User: The target is a helix-turn-helix Psq domain from Streptomyces.

Target sequence: MTTAALEEVRSWPGTVSIQKAASALGISRNQLSRLIRSGQSPVRTIEMGSHCRIVTASLARVLDGGEA

Starting nanobody, numbered sequentially rather than by an antibody scheme: EVQLVESGGGLVQPGGSLRLSCAASGFTSPIISMAWYRQAPGKGRELVAGIIRGRFTYYADSVKGRFTISRDNAKNTLYLQMNSLRPEDTAVYYCAAKDLSDSPTDGGFDYWGQGTLVTVSS

Here is the predicted structure of the unmutated complex.
């Protein structure tokens, strides 16, 4: 189950939405957004004007137990 | 049945320390995320600290440098070490958890404990 979830994430596009990343991390979208704003994000972000994308590789690394 | 049971609360003087524990039991799916929340009289419930995958920790600005969250995966127990306590830390502290199960509650944690009272006063 955990391995299947990680392999699914590794198949995702190079960036994903905050909502999709939060779901994979097991926290709410609002909580992940707060972490990003406060400089405590577990994942790397790319800002795109008024919204933010999550670097998928950094998400996969957190789920695999490595550094983001 | 799933249970989260908090302990370690009590009365302490300003500048003192307490360690809260949260024993988790009855989970049939892996726990992804755990957190401590608190609620002071007349206020809403607020995040204190959280931990993702038992490794990544994060804190409310008001407790950074004073509180440390940790998890013992072997005992399935969440801890909150609270140092340099202040009167404004007085609250009921709640343990929260989210597991891998499908849950209709999005945006938050699916399981909550009953809380443990921490009182910081002279």
């Amino acid at each position: 189950m955990t391995t299947a979830a990680l392999e699914e994430v590794r198949s995702w596009p190079g960036t994903v939405s905050i909502q999709k990343a939060a779901s994979a991390l097991g926290i709410s979208r609002n909580q992940l957004s707060r972490l990003i704003r406060s400089g405590q994000s577990p994942v790397r972000t790319i800002e795109m004007g008024s919204h933010c994308r999550i670097v998928t590789a950094s998400l996969a690394r957190v789920l695999d137990g490595g550094e983001a | 049945e799933v249970q989260l049971v908090e302990s370690g609360g009590g009365l302490v003087q300003p500048g003192g320390s307490l360690r809260l524990s949260c024993a988790a039991s009855g989970f049939t799916s892996p726990i992804i995320s755990m957190a401590w929340y608190r609620q002071a009289p007349g206020k809403g419930r607020e995040l204190v600290a959280g931990i993702i995958r038992g490794r990544f920790t994060y804190y409310a600005d008001s407790v950074k440098g004073r509180f440390t969250i940790s998890r013992d995966n072997a005992k399935n127990t969440l801890y909150l070490q609270m140092n340099s306590l202040r009167p404004e830390d007085t609250a009921v502290y709640y343990c929260a958890a989210k597991d891998l199960s499908d849950s209709p509650t999005d945006g938050g944690f699916d399981y909550w404990g009953q809380g443990t009272l921490v009182t910081v006063s002279s």

Expert: The structures and binding effects here are all computed, and would take experiments to confirm.

User: What happens with arginine in place of the binder's Ser33, a CDR1 residue that rests against the target's Gly26?

Expert: Predicted binding is reduced. The mutant has no reliable pose, so its contacts are unknown, but a long side chain may not fit so near the target's backbone.

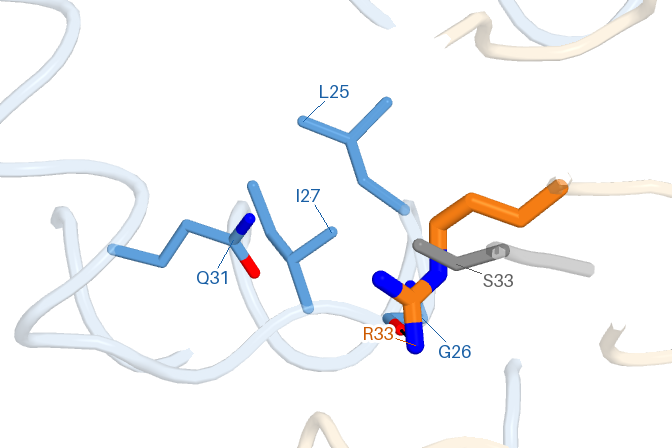
Arginine (orange) in place of the binder's Ser33 (gray), with the target's Leu25, Gly26, Ile27 and Gln31 in blue. These views use one predicted model apiece and draw its polar contacts as dashes; only those that persist from model to model count as bonds in the text.

User: And lysine in place of that same Ser33?

Expert: This is expected to hurt too, and no dependable pose emerges. Lysine shares arginine's length and positive charge, so either could be responsible.

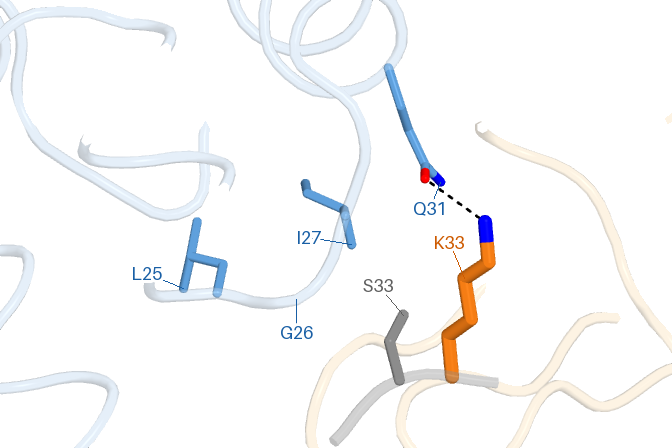
Lysine in place of Ser33, with the target's Leu25, Gly26, Ile27 and Gln31.

User: What about the opposite charge, glutamate in place of Ser33?

Expert: The mutant is far less likely to bind, by the model, and cannot be placed with confidence. Since both charges fare badly, size or the cost of burying any charge is the likelier problem.

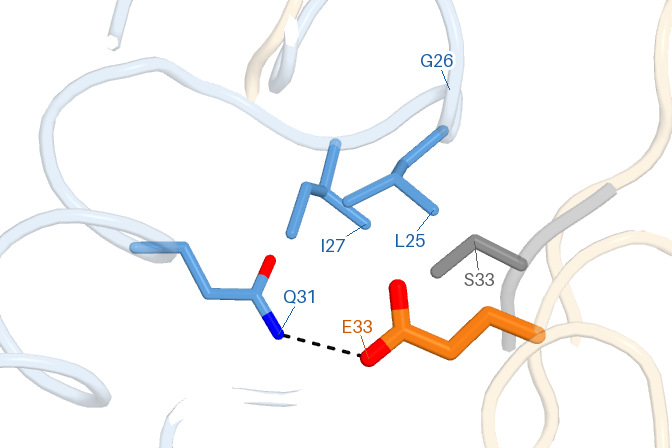
Glutamate in place of Ser33, with the target's Leu25, Gly26, Ile27 and Gln31.

User: Take asparagine in place of Phe56, serine in place of Lys98 and glutamate in place of Leu100. The old residues respectively meet the target's Pro42, lie against its Gly26 and graze its Thr2.

Expert: Together they are expected to hurt. The pose is uncertain; trading hydrophobic groups for polar ones may cost packing, but no single mutation can be blamed.

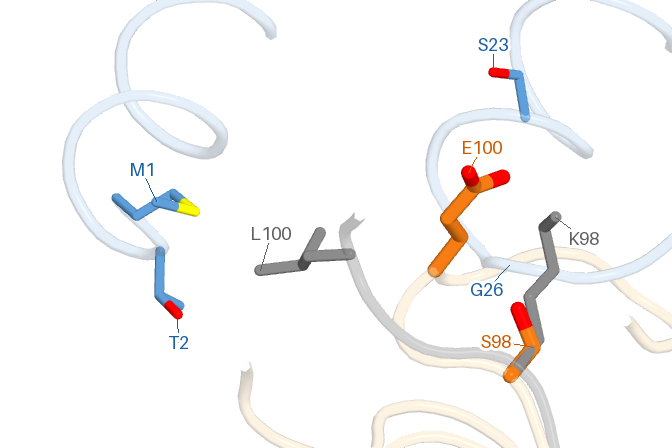
Glutamate in place of Leu100 and serine in place of Lys98, overlaid on the earlier pose, with the target's Met1, Thr2, Ser23 and Gly26.

User: Suppose we have tyrosine in place of Ser33, tyrosine in place of Arg55 and serine in place of Gly107. Ser33 adjoins the target's Gly26, Arg55 contacts its Gly65 and Gly66, and Gly107 brushes its Ser28.

Expert: Predicted binding falls, with no trustworthy pose to inspect. Crowding at binder position 33 would fit the earlier mutants, though the other mutations may contribute.

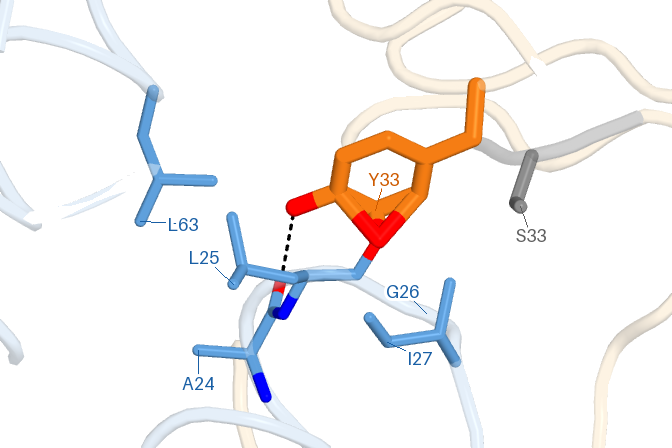
Tyrosine in place of Ser33, with the target's Ala24, Leu25, Gly26, Ile27 and Leu63.

User: How about aspartate in place of Ile32, tryptophan in place of Ser33 and threonine in place of Gly108? Ile32 and Ser33 sit against the target's Gly26, while Gly108 just reaches its Ser28.

Expert: By the model, this mutant is less likely to bind, and its placement is unresolved. Added charge and bulk in CDR1 may suit the target's loop poorly, but the effects cannot be separated.

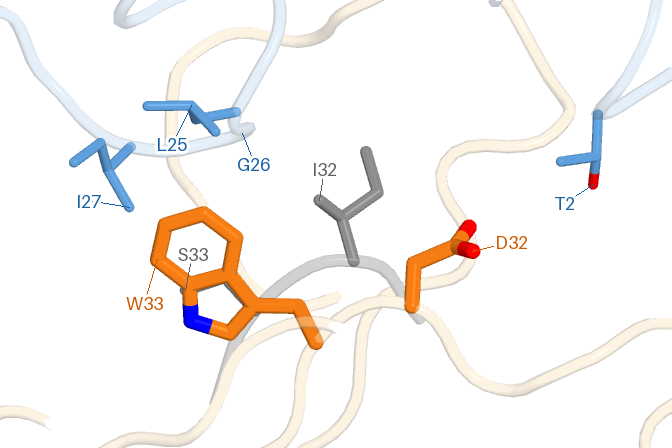
Tryptophan in place of Ser33 and aspartate in place of Ile32, with the target's Thr2, Leu25, Gly26 and Ile27.

User: In CDR2, Ile52 nestles against the target's Leu25 and Ile27. What does tyrosine in place of Ile52 do?

Expert: It reduces predicted binding. No convincing pose is available, but the large ring and its hydroxyl may fit this hydrophobic patch less well than compact isoleucine.

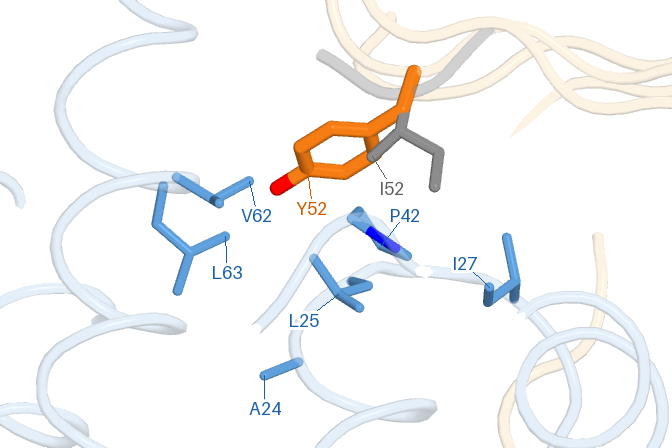
Tyrosine in place of Ile52, with the target's Leu25, Ile27, Pro42 and Val62 among the residues shown.

User: Arg55 lies along the target's Gly65 and hydrogen-bonds to its Gly66 backbone. What about tyrosine in place of Arg55 alone?

Expert: Predicted binding is essentially unchanged. Tyrosine rests on the target's Gly66, which may make up for the lost hydrogen bond. The mutation is not carried forward.

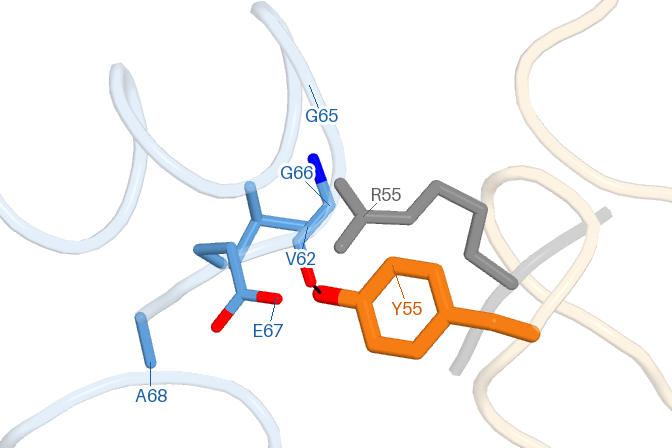
Tyrosine in place of Arg55, with the target's Val62 and Gly65 through Ala68.

User: And threonine in place of Tyr58, whose ring leans on the target's Gln31 and Leu35?

Expert: The modelled interface holds about level. Threonine keeps only the Gln31 contact, but the pose shifts: the binder's Ser33 hydrogen-bonds to the target's Leu25 backbone, binder Leu47 meets target Gln31, and binder Asp61 forms a salt bridge with target Arg34. These gains may offset the missing ring. The start remains the running best.

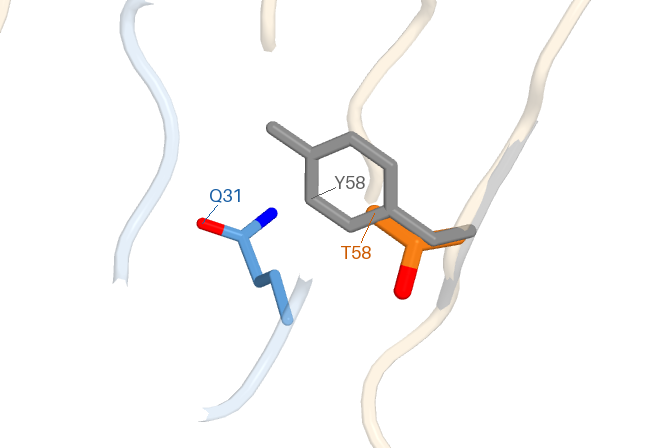
Threonine in place of Tyr58, with the old binder overlaid on the new pose beside the target's Gln31.

User: Consider asparagine in place of Ile52, glutamine in place of Arg55 and isoleucine in place of Phe56. Between them, the old residues cover the target's Leu25, Ile27, Pro42, Gly65 and Gly66.

Expert: Predicted binding is sharply reduced, and no pose is credible. CDR2 plausibly loses much of its hydrophobic fit, though each mutation's share is unknown.

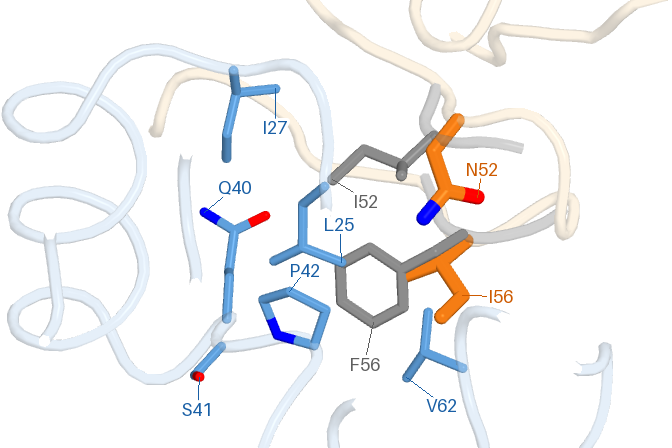
Asparagine in place of Ile52 and isoleucine in place of Phe56, overlaid on the earlier pose, with target residues including Leu25, Ile27, Pro42 and Val62.

User: Asp102 in CDR3 has no lasting contact with the target. What comes of valine in place of Asp102?

Expert: The modelled interface improves greatly, making this the running best. Valine only grazes the target's Ala5, but the pose shifts. The binder's Ser33 gains a hydrogen bond to the target's Leu25 backbone, and binder Ile52 and Arg53 settle against target Pro42 and Gly65, respectively. Valine's own contact hardly explains the gain; removing the negative charge may let the binder seat better.

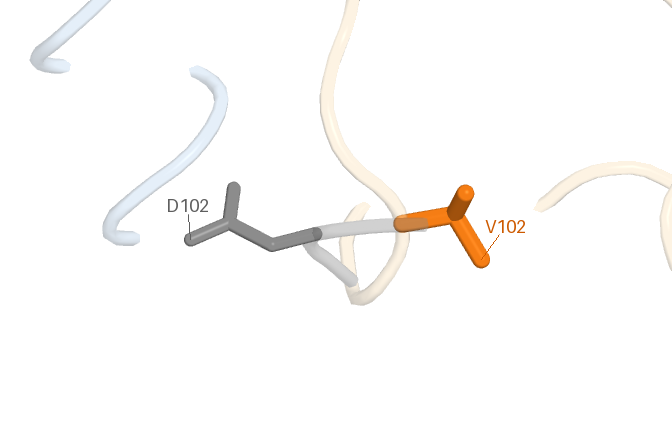
Valine in place of Asp102, with the old binder overlaid on the new pose and no target residue near enough to draw.

User: On that design, try proline in place of Ile52, tyrosine in place of Arg55 and phenylalanine in place of Tyr58. Ile52 now touches the target's Pro42, Arg55 bonds to its Gly66 backbone, and Tyr58 spans its Ile27, Gln31 and Leu35.

Expert: The combination is expected to hurt badly, and it leaves the pose in doubt. Proline could distort the strand leading into CDR2, but its effect is not isolated.

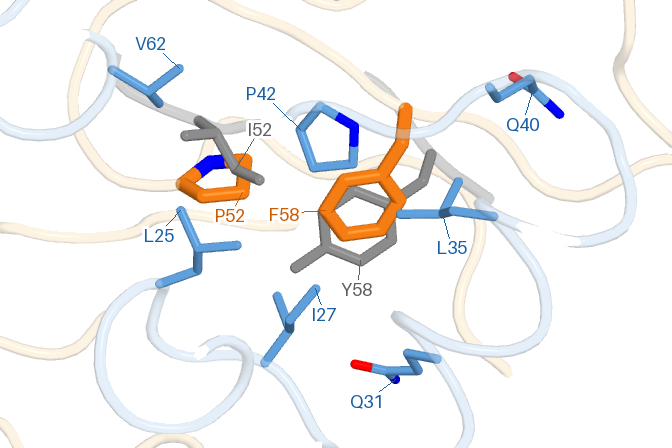
Phenylalanine in place of Tyr58 and proline in place of Ile52, with target residues including Ile27, Gln31, Leu35 and Pro42.

User: What about valine in place of Ile32, which now contacts the target's Leu63?

Expert: Predicted binding is improved, so Val32 joins Val102 in the running best. It touches the target's Leu25 as well as Leu63. Being one carbon smaller and still hydrophobic, it may fit more comfortably against those leucines.

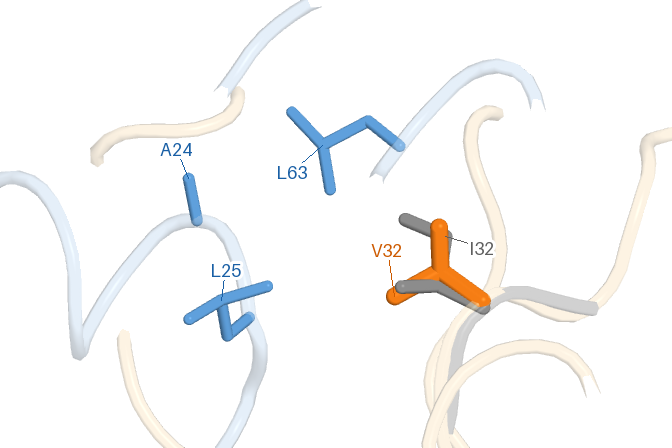
Valine in place of Ile32, with the target's Ala24, Leu25 and Leu63.

User: Now take arginine in place of Lys98, arginine in place of Thr105 and proline in place of Asp110. Lys98 lies against the target's Ala24 and Gly26, Thr105 meets its Trp12, and Asp110 makes no consistent contact.

Expert: This mutant is more likely to bind, by the model, and all three mutations enter the running best. Arg98 hydrogen-bonds to the backbone of the target's Ser23 and Ala24 while staying against Gly26; its guanidinium group probably suits the exposed carbonyls at that helix end. Arg105 lies along the target's Glu8 and forms a salt bridge with it. Pro110 has no stable target partner. The arginines offer a plausible explanation, but the credit belongs to the set.

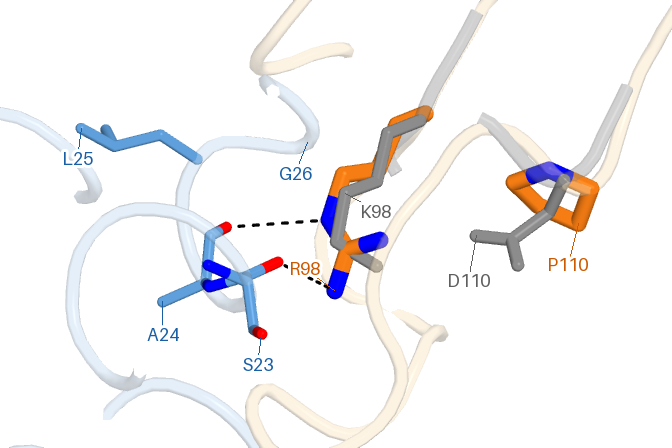
Arginine in place of Lys98 and proline in place of Asp110, with the target's Ser23 through Gly26.

User: Ile52 now sits against the target's Leu25 and Pro42. How does arginine in place of Ile52 fare?

Expert: Predicted binding drops steeply. The mutant has no reliable placement, but a long, charged side chain probably fits poorly on this nonpolar surface.

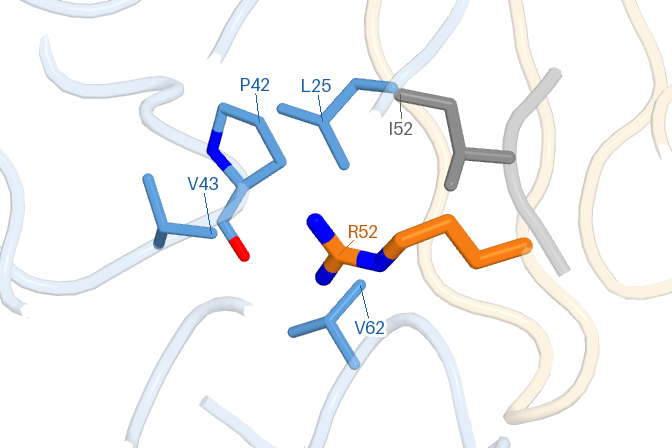
Arginine in place of Ile52, with the target's Leu25, Pro42, Val43 and Val62.

User: What of isoleucine in place of Val32, serine in place of Arg105 and glycine in place of Pro110? Val32 touches the target's Leu63, Arg105 pairs with its Glu8, and Pro110 has no regular contact.

Expert: The modelled interface deteriorates. Ile32 still reaches the target's Leu63, Ser105 offers its Glu8 a hydrogen bond instead of a salt bridge, and Gly110 remains without a steady partner. Valine has already outranked isoleucine at position 32, and the lost charge pair or a looser CDR3 may add to the cost.

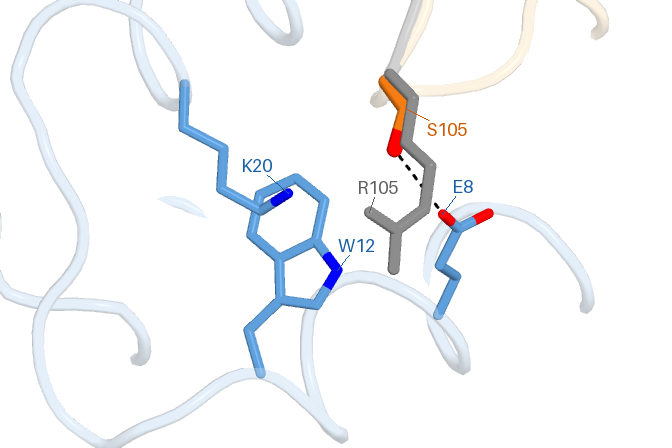
Serine in place of Arg105, with the target's Glu8, Trp12 and Lys20.

User: And serine in place of Arg98, which bonds to the target's Ser23 and Ala24 backbone and rests on its Gly26?

Expert: That is expected to hurt a great deal. Serine only skims the target's Leu25 and Gly26, and other CDR3 contacts rearrange. The binder's Pro104 loses its contact with target Val9 and its backbone hydrogen bond with target Ala24. The binder's Leu100 leaves target Leu6 for Leu63 and bonds through its own backbone to target Thr3, while binder Ser103 bonds to target Glu8. These replacements apparently fall short, suggesting that Arg98 both grips the helix end and positions the loop.

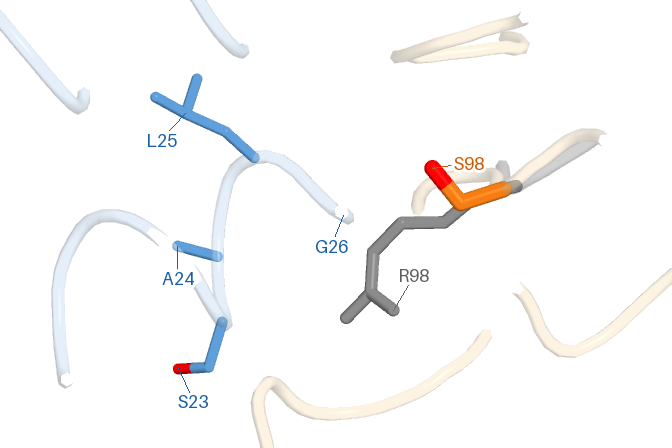
Serine in place of Arg98, with the target's Ser23 through Gly26.

User: Consider serine in place of Arg53, glutamine in place of Pro104 and asparagine in place of Gly108. Arg53 bonds to the target's Leu63 backbone and touches its Gly65. Pro104 tucks among the target's Ala5, Glu8, Val9, Trp12 and Ala24, and Gly108 brushes its Gly26.

Expert: By the model, binding becomes far less likely, and no clear pose remains. Losing proline's snug, rigid ring is a plausible cause, though the other mutations could matter as much.

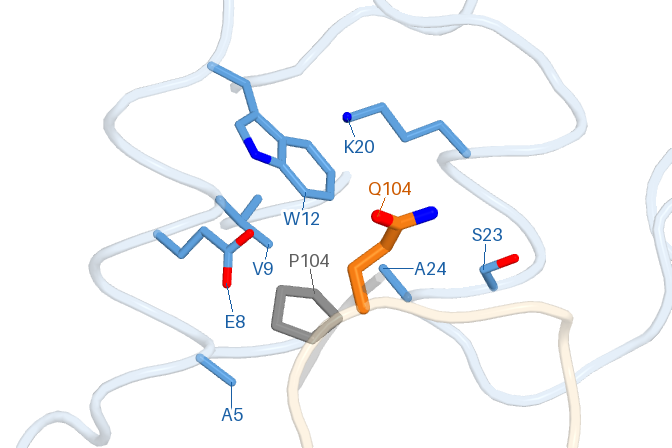
Glutamine in place of Pro104, with target residues including Ala5, Glu8, Val9, Trp12 and Ala24.

User: What does tyrosine in place of Ile52 do in the present running best, where isoleucine contacts the target's Leu25 and Pro42?

Expert: The modelled interface deteriorates markedly. Tyrosine keeps those contacts, reaches the target's Val62 and hydrogen-bonds to its Leu25 backbone. The binder's Phe56 also gains target Gln40 and Ser41, and the backbone of binder Tyr59 bonds to that Gln40. However, the binder's Ser33 loses its bond to target Leu25, and binder Tyr58 comes away from target Ile27 and Gln31. The larger ring seems to make its contacts at its neighbours' expense.

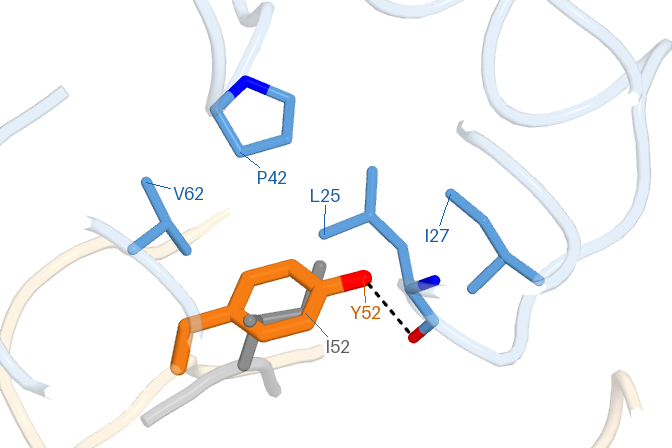
Tyrosine in place of Ile52, with the target's Leu25, Ile27, Pro42 and Val62.

User: Which design ranks highest overall?

Expert: It has valine in place of Ile32, arginine in place of Lys98, valine in place of Asp102, arginine in place of Thr105 and proline in place of Asp110. Predicted binding is greatly improved over the start, with moderate confidence in the modelled interface.

Its sequence is: EVQLVESGGGLVQPGGSLRLSCAASGFTSPIVSMAWYRQAPGKGRELVAGIIRGRFTYYADSVKGRFTISRDNAKNTLYLQMNSLRPEDTAVYYCAARDLSVSPRDGGFPYWGQGTLVTVSS

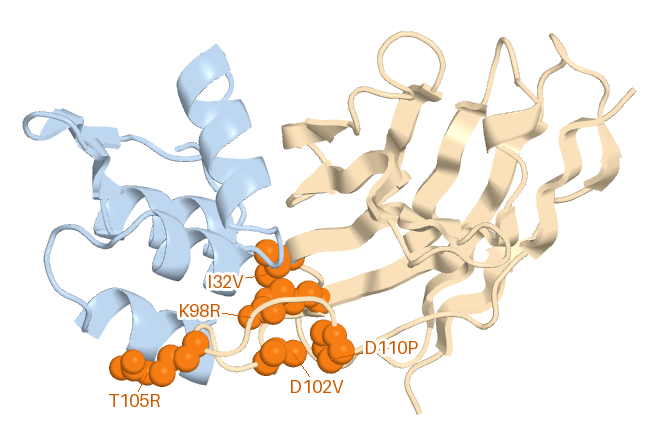
The whole complex, with the target in pale blue, the binder in pale orange and side chains that differ from the start as orange spheres.

User: What does this target want from a binder?

Expert: The predictions favor a close fit around the target's Ser23 to Ile27, where a helix ends and exposes its backbone. The binder's Arg98 and small, polar Ser33 supply hydrogen bonds there. Nearby, compact hydrophobic side chains are favored: binder Val32 against target Leu63, and binder Ile52 against target Leu25 and Pro42.

Around these, the binder's Phe56 covers target Pro42 and Val62, and binder Arg53 bonds to the target's Leu63 backbone, though neither is mutated alone. Binder positions 55 and 58 look more tolerant, accepting tyrosine and threonine, respectively, in the starting design.

In CDR3, the predictions favor valine over aspartate at 102, despite little direct contact. The top design also sets Leu100 against the target's Thr3 and Leu6, Pro104 against its first helix and Ala24, and a positive Arg105 beside its Glu8, although the evidence for these comes from combined mutations.

The predictions argue against long or charged residues at binder position 33, tyrosine or arginine at 52, and shortening Arg98 to serine. They also disfavor gaining contacts at one position by displacing those around it.